A glutamate and an arginine sit side by side on one helix of this target, opposite charges on neighbouring residues. Any binder that settles here has to deal with both. The target is a PqqD family protein from Candidatus Altarchaeota, and the binder is a nanobody, a single antibody domain that reaches its target mainly through three loops, CDR1, CDR2 and CDR3.

Target sequence: MICPKAKGINKKSTGFKPVLVNDNEKAFIVDPKVFIVWSLCNGKNTIDDIRHKLEHKLGLGKKERIDVNILDVLSSLERIGLIEDQKLPAAT

Starting nanobody: QVQLVESGGGLVQAGGSLRLSCAASRRTFDDYVMAWFRQAPGKEREFVAKIGGYRSYTTYGDSVKGRFTISRDKGKNTVYLQMDSLKPEDTAVYYCAARSLLFFGDNADYFAYWGQGTQVTVSS

Structure prediction before any mutation:
């Protein structure tokens, strides 16, 4: 069971978009939905837990492509050093 | 700036296959989500497929799932769309597009970079 764990910190900004800073002190402005996914990466939520919590928080009615979009976001966060290296599922 | 150039379009009979290519400027694929959209005359642009930047996760539109395959070659900085079992309803201009890793989803508005398109015509 894969339970993603966030790295980095959230820095408050004066704009509307969240700012995350990785452990190499690089800052990224992220989409609010990306921020929510990152904030759910506590090492205890499975990818399915993250999907359910995101859907609930945003009121998303259809889950088509939501799982793949969450994997894409997790892969992107991994790329930029905002989650710990994970054994994410292989792309098929 | 990312520059995208599509190729591979053409005329094909229903049931046939085509492979589209999208060449991107250097240093694009690990740092961008790449996608194909299409637009038929009189219709809005429709999501076809996307491939993630880093681990290459793929998503397909419902109308093409099982028939189309998106892939990429990082060494050539190129994205492909293999289109099998083509139908007249697949007739459209096909666009390659790119968006930042930092957006969520497959809405066309999230894509900042677009190619000029390649025509695909499927005759019955």
């Amino acid at each position: 069971m894969i339970c993603p764990k966030a790295k980095g910190i959230n820095k408050k900004s004066t704009g509307f978009k969240p700012v995350l800073v990785n452990d190499n002190e690089k800052a990224f402005i992220v989409d609010p939905k990306v921020f929510i996914v990152w904030s759910l990466c506590n090492g205890k939520n499975t990818i399915d837990d993250i999907r359910h919590k995101l859907e609930h928080k945003l009121g998303l009615g259809k889950k088509e492509r939501i799982d793949v979009n969450i994997l894409d976001v997790l892969s992107s966060l991994e790329r930029i050093g905002l989650i710990e290296d994970q054994k994410l599922p292989a792309a098929t | 700036q990312v520059q995208l150039v599509e190729s591979g379009g053409g005329l094909v009979q229903a049931g046939g296959s085509l492979r589209l290519s999208c060449a991107a400027s250097r240093r694009t694929f690990d740092d961008y989500v790449m996608a194909w959209f299409r637009q038929a005359p009189g219709k809005e642009r429709e999501f076809v497929a996307k491939i993630g930047g880093y681990r290459s996760y793929t998503t397909y539109g419902d109308s093409v799932k099982g028939r189309f395959t998106i892939s990429r070659d990082k060494g050539k900085n190129t994205v492909y769309l293999q289109m099998d079992s083509l139908k007249p309803e697949d007739t459209a201009v096909y666009y390659c597009a790119a968006r930042s890793l930092l957006f969520f989803g497959d809405n066309a508005d999230y894509f900042a970079y677009w190619g000029q398109g390649t025509q695909v015509t499927v005759s019955s």

Numbering simply runs along each chain as shown. The charged pair is the target's E78 and R79. Near them lie a greasy patch that includes F28, V34, L54, V68 and V73, an acidic residue, D72, and a tail near the end of the chain, from L88 to A91.

No experiment stands behind what follows: the structures and the binding effects alike are computational predictions. Whether any of these designs really binds is unknown. Each round makes two replacements in the parent sequence, the best design so far, and asks how the variant compares with it. Try to answer each question before reading on.

## Round 1: G105A and D106L

Is the pair G105A and D106L predicted to be deleterious to binding of the target?

Result: Yes, strongly deleterious in the model, so the parent sequence stays as it is. Both positions are in CDR3. In the parent, the binder's D106 forms a salt bridge with the target's R65, while G105 only grazes N69. With both replacements, the model no longer settles on a placement it trusts, so no new contacts can be read. Leucine has no charge to offer R65, which may be part of the loss, but A105 changed at the same time.

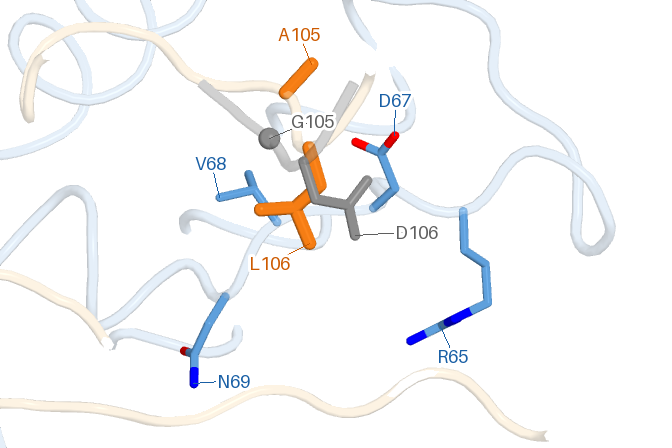
Close-up of G105A and D106L, with the old side chains in gray, the new ones in orange and the target's R65, D67, V68 and N69 in blue. In every panel, a dashed line is a polar contact in that particular model; the description keeps to bonds found in a majority of the models.

## Round 2: D30Y and R99Y

Tell me plainly whether D30Y with R99Y is predicted to help or harm the binder's binding.

Result: It harms, by a large margin in the prediction, and neither replacement is kept. D30, in CDR1, makes only slight contact with the target's R79. R99, in CDR3, forms a salt bridge with D72. Tyrosine carries no full charge, so neither position can keep its old electrostatic character. The variant's placement is too uncertain to show what the two tyrosines do instead, and the round cannot say which one matters more.

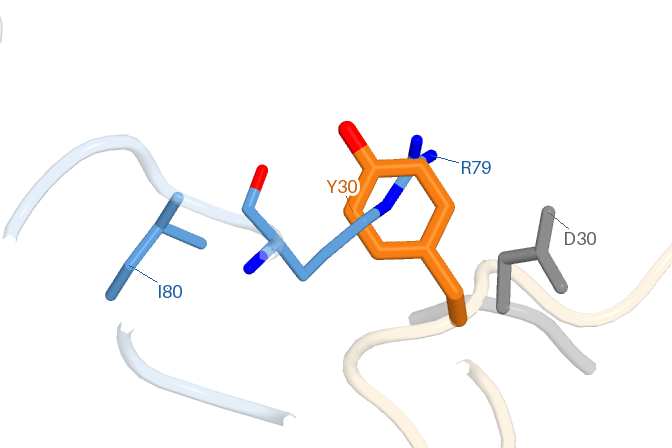
Close-up of D30Y, the variant laid onto the earlier design's pose, with the target's R79 and I80.

## Round 3: T58I and R99K

Good or bad for predicted binding: T58I together with R99K?

Result: Bad, and severely so by the model's ranking; the parent sequence is unchanged. T58, in CDR2, lightly touches the target's V68, and R99 is the CDR3 partner of D72. Lysine keeps the positive charge, so loss of charge at position 99 cannot be the explanation here. Isoleucine swaps a small polar side chain for a larger greasy one. Again the modelled placement is unreliable, and the contacts do not reveal the cause.

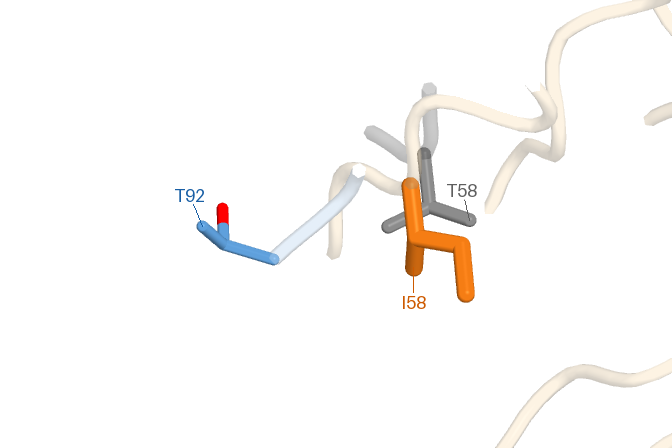
Close-up of T58I, with the target's T92.

## Round 4: D30A and D106Y

I'd be very thankful if you could tell me whether the D30A, D106Y variant is predicted to lose or gain affinity relative to the parent sequence.

Result: It loses affinity, heavily, in the prediction, and is set aside. A30 has no lasting contact with the target. Y106 gives up the salt bridge with R65 but finds hydrogen bonds to N69 and D72 and rests against N69. Meanwhile the whole binder shifts: Y54 leaves E78, and Y57 leaves S75. The new polar contacts probably do not repay what the shift costs, though the two replacements cannot be separated.

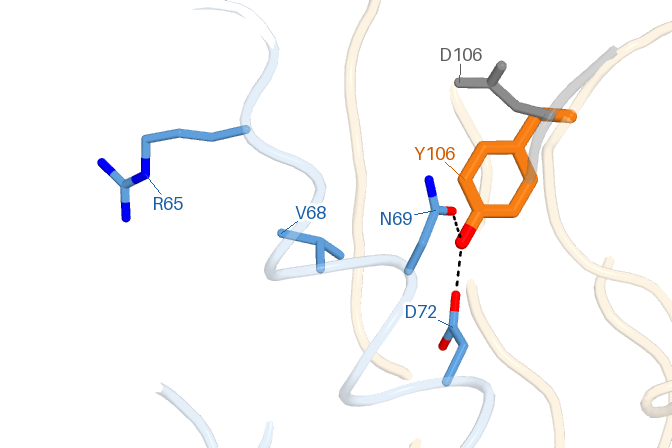
Close-up of D106Y, with the target's R65, V68, N69 and D72.

## Round 5: V33R and K50N

Is V33R, made along with K50N, predicted to be deleterious to binding of the target?

Result: Yes, deleterious, by a plain rather than a large margin in the model, and the parent sequence remains. V33, in CDR1, hardly meets D72. As arginine it lies against D72 and forms a salt bridge with it, as opposite charges should. K50, in CDR2, hydrogen-bonds to N69, and the shorter, uncharged N50 loses its hold on the target. One likely reading is that the gain at position 33 does not cover the loss at position 50.

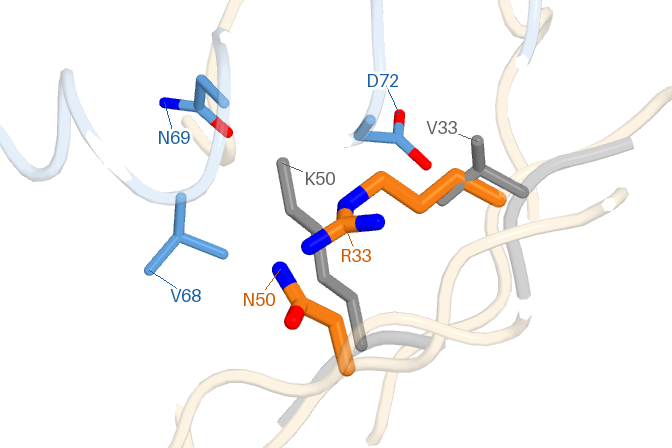
Close-up of V33R and K50N, with the target's V68, N69 and D72.

## Round 6: Y57T and T58R

Tell me plainly whether Y57T plus T58R is predicted to help or harm the binder's binding.

Result: It harms, with a large predicted drop, and is not carried forward. In the parent, Y57 of CDR2 lies against the target's L71, S75, P89 and A91, and its side chain hydrogen-bonds to the backbone of P89. T58 makes only a slight touch on V68. In the variant the binder adopts a different placement, and neither T57 nor R58 holds any target residue. Threonine is too small to replace a tyrosine ring, which may explain much of this.

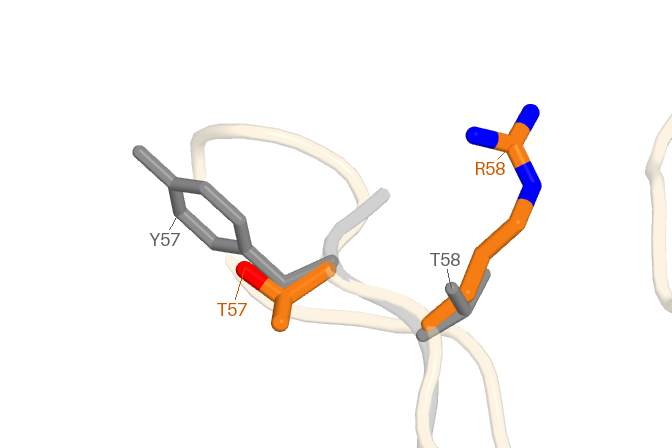
Close-up of Y57T and T58R, the old binder laid onto the new pose, with no target residue close enough to be drawn.

## Round 7: R55G and A112K

Good or bad for predicted binding: R55G alongside A112K?

Result: Bad, by a wide modelled margin, so the parent sequence stands. R55, in CDR2, is a busy residue. It forms a salt bridge with the target's E78, hydrogen-bonds through its side chain to the backbone of Q86 and through its own backbone to S75, and covers S75 and L88. Glycine has no side chain to do the side-chain part of that work, a likely source of the loss. A112, in CDR3, has no lasting contact to lose. The variant's own placement is not trustworthy.

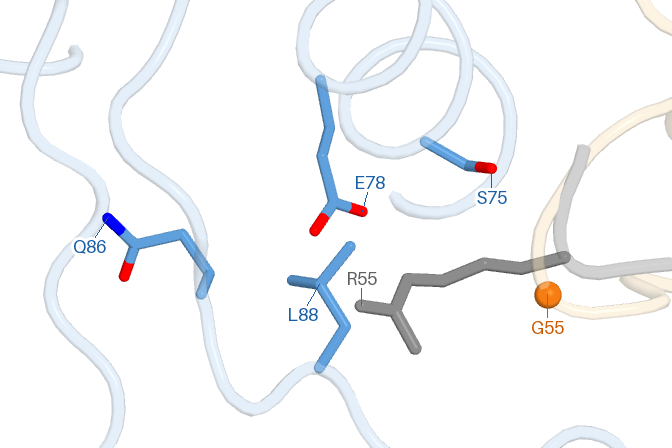
Close-up of R55G, the variant laid onto the earlier design's pose, with the target's S75, E78, Q86 and L88.

## Round 8: Y57S and L102I

I'd be very thankful if you could tell me whether the Y57S, L102I variant is predicted to lose or gain affinity relative to the parent sequence.

Result: It loses affinity, by a large computed margin, and both replacements are dropped. L102, in CDR3, sits against the target's F28 and V30 and pairs backbone to backbone with D31. Isoleucine is just as greasy and much the same size, so it is a mild change. Serine at position 57 is not: it gives up the ring that covers L71 and the tail. That makes Y57S the likelier culprit, but the model finds no dependable placement to confirm it.

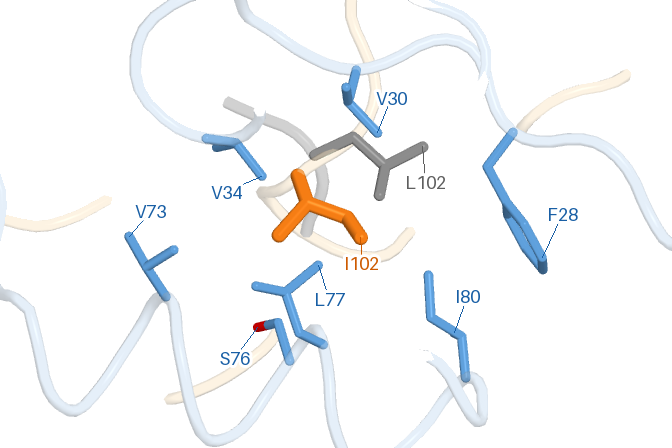
Close-up of L102I, with the target's F28, V30, V34, V73, S76, L77 and I80.

## Round 9: S56D and A108P

Is S56D with A108P predicted to be deleterious to binding of the target?

Result: Yes, strongly deleterious according to the model, and the parent sequence is kept. S56, in CDR2, just reaches A91, and A108, in CDR3, has no lasting contact with the target. Little at the interface is directly at stake, yet the variant's placement becomes unreliable. Proline restricts the backbone, so A108P may disturb the shape of CDR3, but the contacts neither show this nor clear S56D.

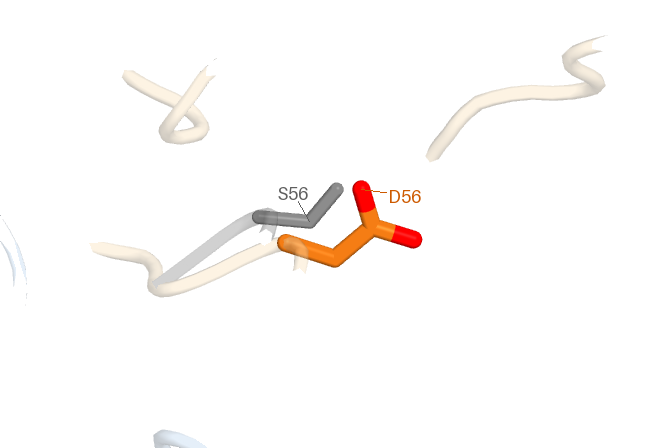
Close-up of S56D, with no target residue close enough to be drawn.

## Round 10: F103E and Y110L

Tell me plainly whether F103E with Y110L is predicted to help or harm the binder's binding.

Result: It helps, by a plain margin in the prediction, and both replacements enter the parent sequence. Both are in CDR3. F103 rests against the target's D31, and E103 instead places a negative charge near that negative residue, which ought to be unfavorable. Y110 had a slight contact with K33, and L110 has none that lasts. The contacts therefore do not explain the improvement, and the round does not show which replacement brings it.

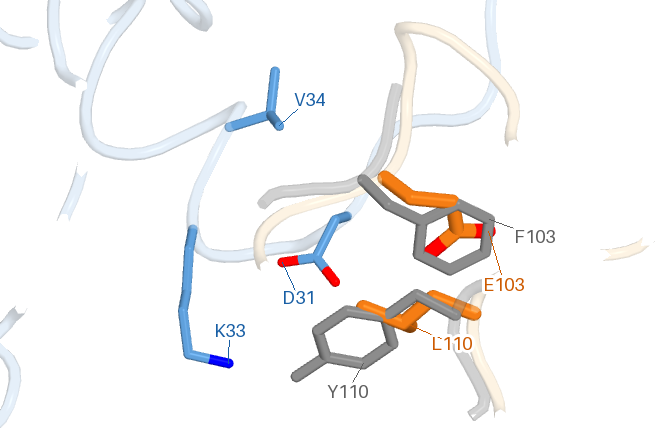
Close-up of F103E and Y110L, with the target's D31, K33 and V34.

## Round 11: Y57Q and L102M

Good or bad for predicted binding: Y57Q combined with L102M?

Result: Bad, and by a large margin in the model; the parent sequence keeps E103 and L110 and takes on nothing new. In this parent, Y57 covers L71, D72, S75 and A91 and still hydrogen-bonds to the backbone of P89. Glutamine can form hydrogen bonds but lacks the aromatic ring, which may be what is missed. L102M keeps a greasy side chain beside F28 and V30, though a more flexible one. No reliable placement emerges, so its share stays open.

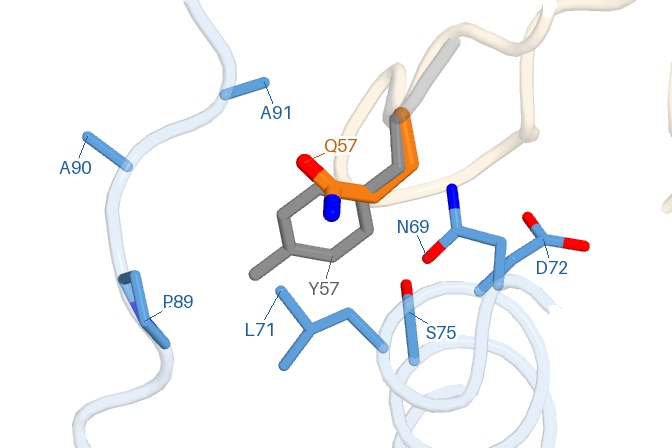
Close-up of Y57Q, the variant laid onto the earlier design's pose, with the target's N69, L71, D72, S75, P89, A90 and A91.

## Round 12: T58N and F104K

I'd be very thankful if you could tell me whether the T58N, F104K variant is predicted to lose or gain affinity relative to the parent sequence.

Result: It loses affinity, by a large predicted margin, and the parent sequence does not change. F104, in CDR3, is buried among the target's D31, K33, V34, L54, I66, V68 and V73. Lysine brings a charge into that mostly greasy pocket, and close to K33, another positive residue, so a penalty is plausible. T58 only skims N69. The model cannot place the variant with any assurance, and T58N may contribute too.

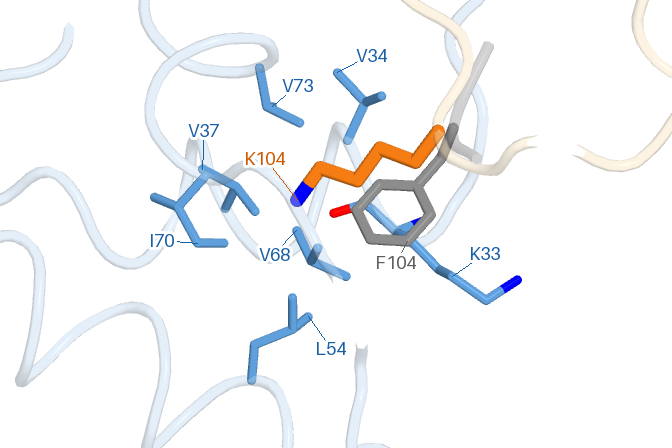
Close-up of F104K, the variant laid onto the earlier design's pose, with the target's K33, V34, V37, L54, V68, I70 and V73.

## Round 13: Y54N and R55K

Is Y54N, paired with R55K, predicted to be deleterious to binding of the target?

Result: Yes, deleterious, to a plain degree in the computed ranking, so neither is adopted. Y54, in CDR2, lies over the target's E78 and R79, and N54 trades that cover for a hydrogen bond to S75. K55 keeps a positive charge but has only glancing contact with S75, E78, L88 and A91, without arginine's salt bridge or hydrogen bonds. Elsewhere D30 gains a salt bridge with R79, while L101 loses its contact there. Arginine's larger, flatter charged group probably serves this spot better than lysine's.

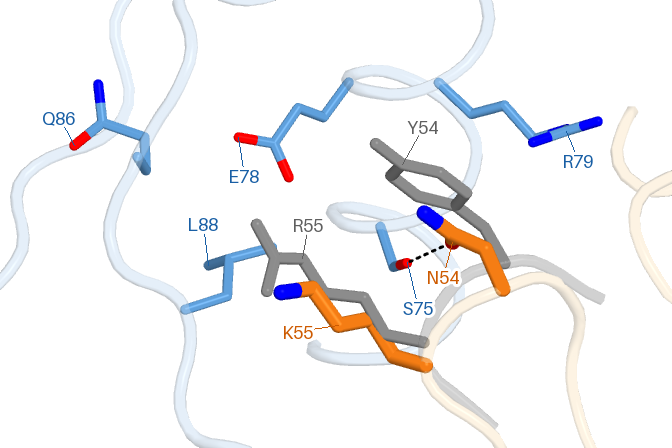
Close-up of Y54N and R55K, with the target's S75, E78, R79, Q86 and L88.

## Round 14: D30A and F104V

Tell me plainly whether D30A together with F104V is predicted to help or harm the binder's binding.

Result: It harms, by a large modelled margin, and the parent sequence stays put. V104 is still greasy but much smaller, and it keeps only D31, K33 and V68, losing V34, L54, I66 and V73. A30 merely brushes R79, where D30 had lain against it and made a backbone hydrogen bond. L101 gains a backbone hydrogen bond to S76. The likely reason is a pocket left partly unfilled, with the loss at position 30 possibly adding to it.

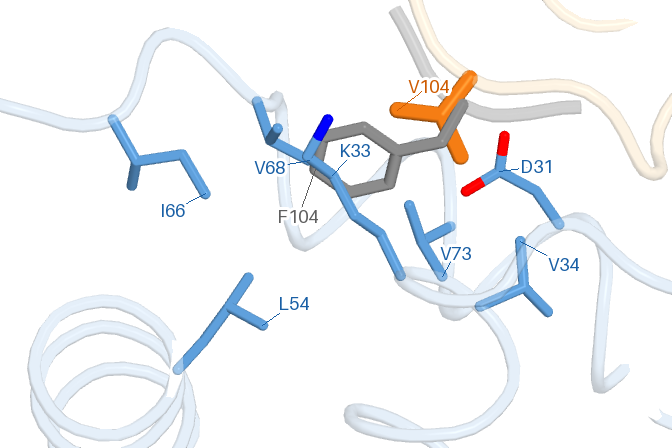
Close-up of F104V, with the target's D31, K33, V34, L54, I66, V68 and V73.

## Round 15: Y57S and T59V

Good or bad for predicted binding: Y57S joined with T59V?

Result: Bad, again by a large margin in the prediction, and neither replacement is retained. Serine removes the ring that Y57 lays over L71, D72, S75 and A91, along with its hydrogen bond to the backbone of P89. T59, also in CDR2, has only a faint contact with N69, so T59V puts less at risk directly. The lost ring is the likelier reason, although the variant has no trustworthy placement to examine.

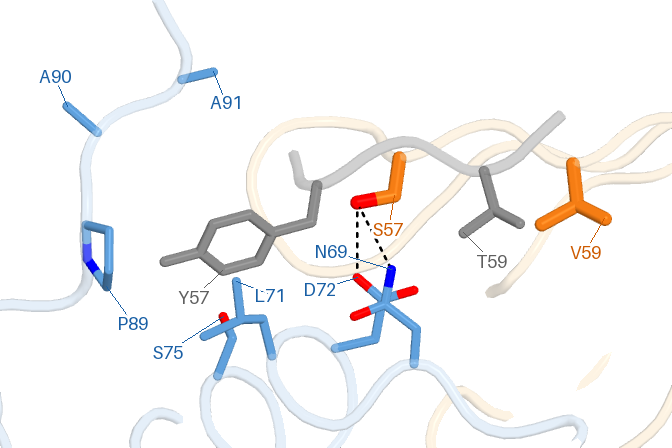
Close-up of Y57S and T59V, with the target's N69, L71, D72, S75, P89, A90 and A91.

## Round 16: G52L and L102V

I'd be very thankful if you could tell me whether the G52L, L102V variant is predicted to lose or gain affinity relative to the parent sequence.

Result: It gains affinity, by a plain predicted margin, and both replacements join the parent sequence. G52, in CDR2, scarcely meets D72, while L52 lies against it. V102 keeps all of leucine's contacts: F28, V30 and the backbone pairing with D31. There are losses too, namely R55's backbone hydrogen bond to S75 and R99's salt bridge with D72. The added side chain at position 52 may outweigh them, but the two replacements are not tested apart.

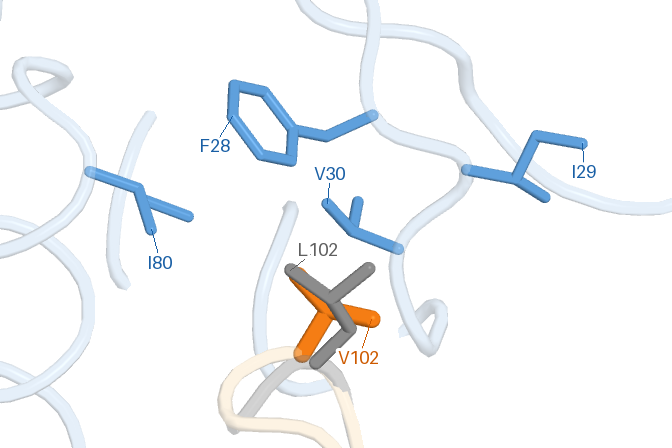
Close-up of L102V, with the target's F28, I29, V30 and I80.

## Round 17: F29L and G53V

Is F29L with G53V predicted to be deleterious to binding of the target?

Result: No; it is advantageous in the model, by a plain margin, and both replacements are carried forward. Neither F29, in CDR1, nor G53, in CDR2, has a lasting target contact before or after. The gains appear at neighbours: L52 now also reaches S75, Y57 lies against D72, and L101 reaches I80. Perhaps the replacements help the loops hold a better shape, but that is an inference the contacts cannot prove.

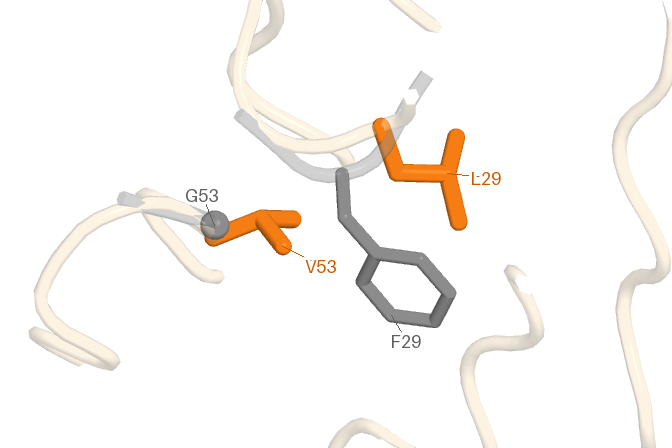
Close-up of F29L and G53V, with no target residue close enough to be drawn.

## Round 18: L52N and S56G

Tell me plainly whether L52N with S56G is predicted to help or harm the binder's binding.

Result: Neither, really; the model ranks it about level, and the parent sequence keeps L52 and S56. N52 still lies against D72 and adds hydrogen bonds to its backbone and to S75 and S76. G56 touches A91 as lightly as serine did. R55 regains its backbone hydrogen bond to S75, but D106 now sits near D67, negative beside negative. Polar gains may simply be balanced by the lost greasy surface and that awkward pairing.

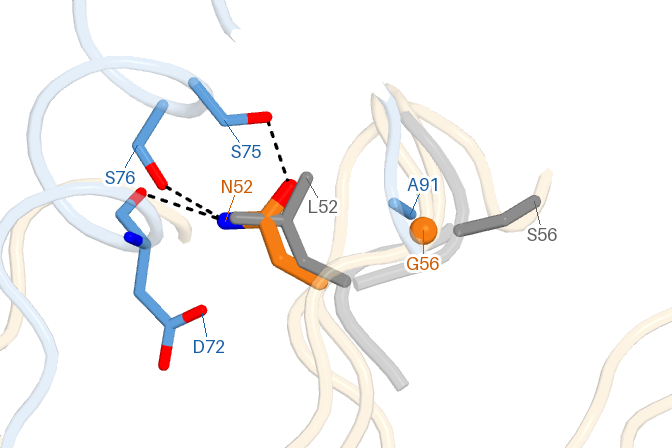
Close-up of L52N and S56G, with the target's D72, S75, S76 and A91.

## Round 19: Y54W and E103N

Good or bad for predicted binding: Y54W along with E103N?

Result: Bad, by a plain margin in the prediction, and the parent sequence is unchanged. W54 keeps R79 and reaches S75 and S76 but leaves E78. N103 removes the negative charge near D31 and only grazes D31 and V34. D30 gains a backbone hydrogen bond to R79 and Y57 reaches A90, while L52 and R55 both lose S75 and V102 loses I29. The bulkier tryptophan may crowd its neighbours, though E103N could share the blame.

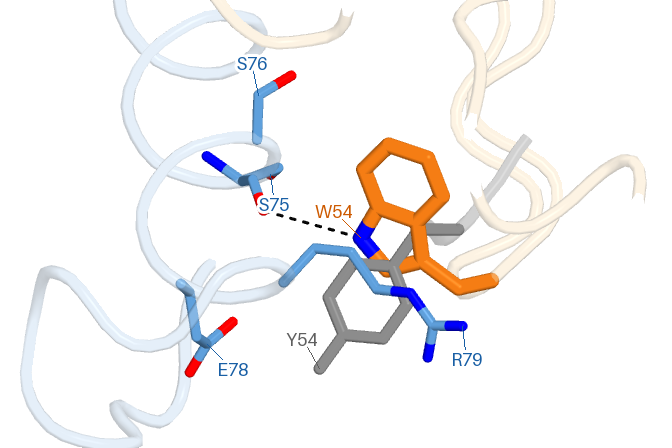
Close-up of Y54W, with the target's S75, S76, E78 and R79.

The best design overall is therefore the parent sequence that emerged from round 17. It carries F29L, G52L, G53V, L102V, F103E and Y110L, and it is predicted to bind far better than the starting nanobody.

Final nanobody: QVQLVESGGGLVQAGGSLRLSCAASRRTLDDYVMAWFRQAPGKEREFVAKILVYRSYTTYGDSVKGRFTISRDKGKNTVYLQMDSLKPEDTAVYYCAARSLVEFGDNADLFAYWGQGTQVTVSS

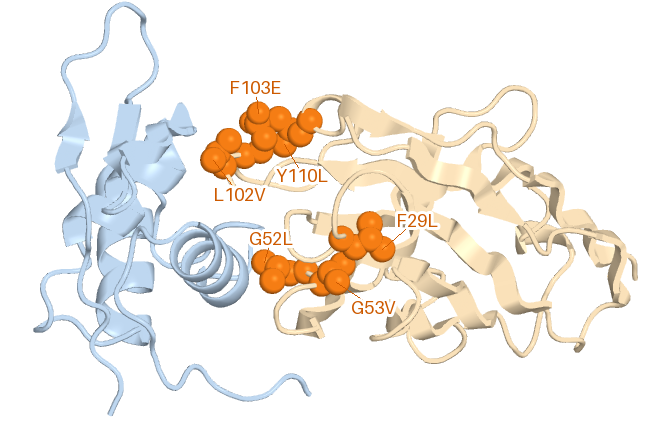
The whole final complex, with the target in pale blue, the binder in pale orange and the side chains that differ from the start as orange spheres.

## What this target wants from a binder

The predictions favor a large aromatic side chain at binder position 57, lying over L71, D72, S75 and A91 and bonded to the backbone of P89. Threonine, serine and glutamine all fare far worse there, though always with a second replacement. Position 104 favors phenylalanine, which fills the pocket around V34, L54, V68 and V73; a charged lysine and a smaller valine both come with large losses.

At position 55, arginine suits E78, Q86 and L88 better than glycine or, it seems, lysine. Tyrosine at position 54 covers E78 and R79, and neither asparagine nor tryptophan improves on it in the pairs tried. At position 102, a greasy side chain fits beside F28 and V30. Valine appears in an improved design, while isoleucine and methionine were tried only beside damaging changes at position 57, so they remain unjudged.

Position 52 accepts leucine or asparagine about equally well, if S56G is as harmless as it looks. Near D72, a positive charge is reasonable: K50 forms a salt bridge with it in the final model. R99's salt bridge is less clearly needed, since the design improved in the round that lost it. Keeping D106 looks prudent, because both replacements there came with large losses.

What to avoid is small or polar substitutes for the two key aromatic residues, and charge inside the greasy pocket. The gains from F103E with Y110L and from F29L with G53V are best treated as pairs whose cause is unknown.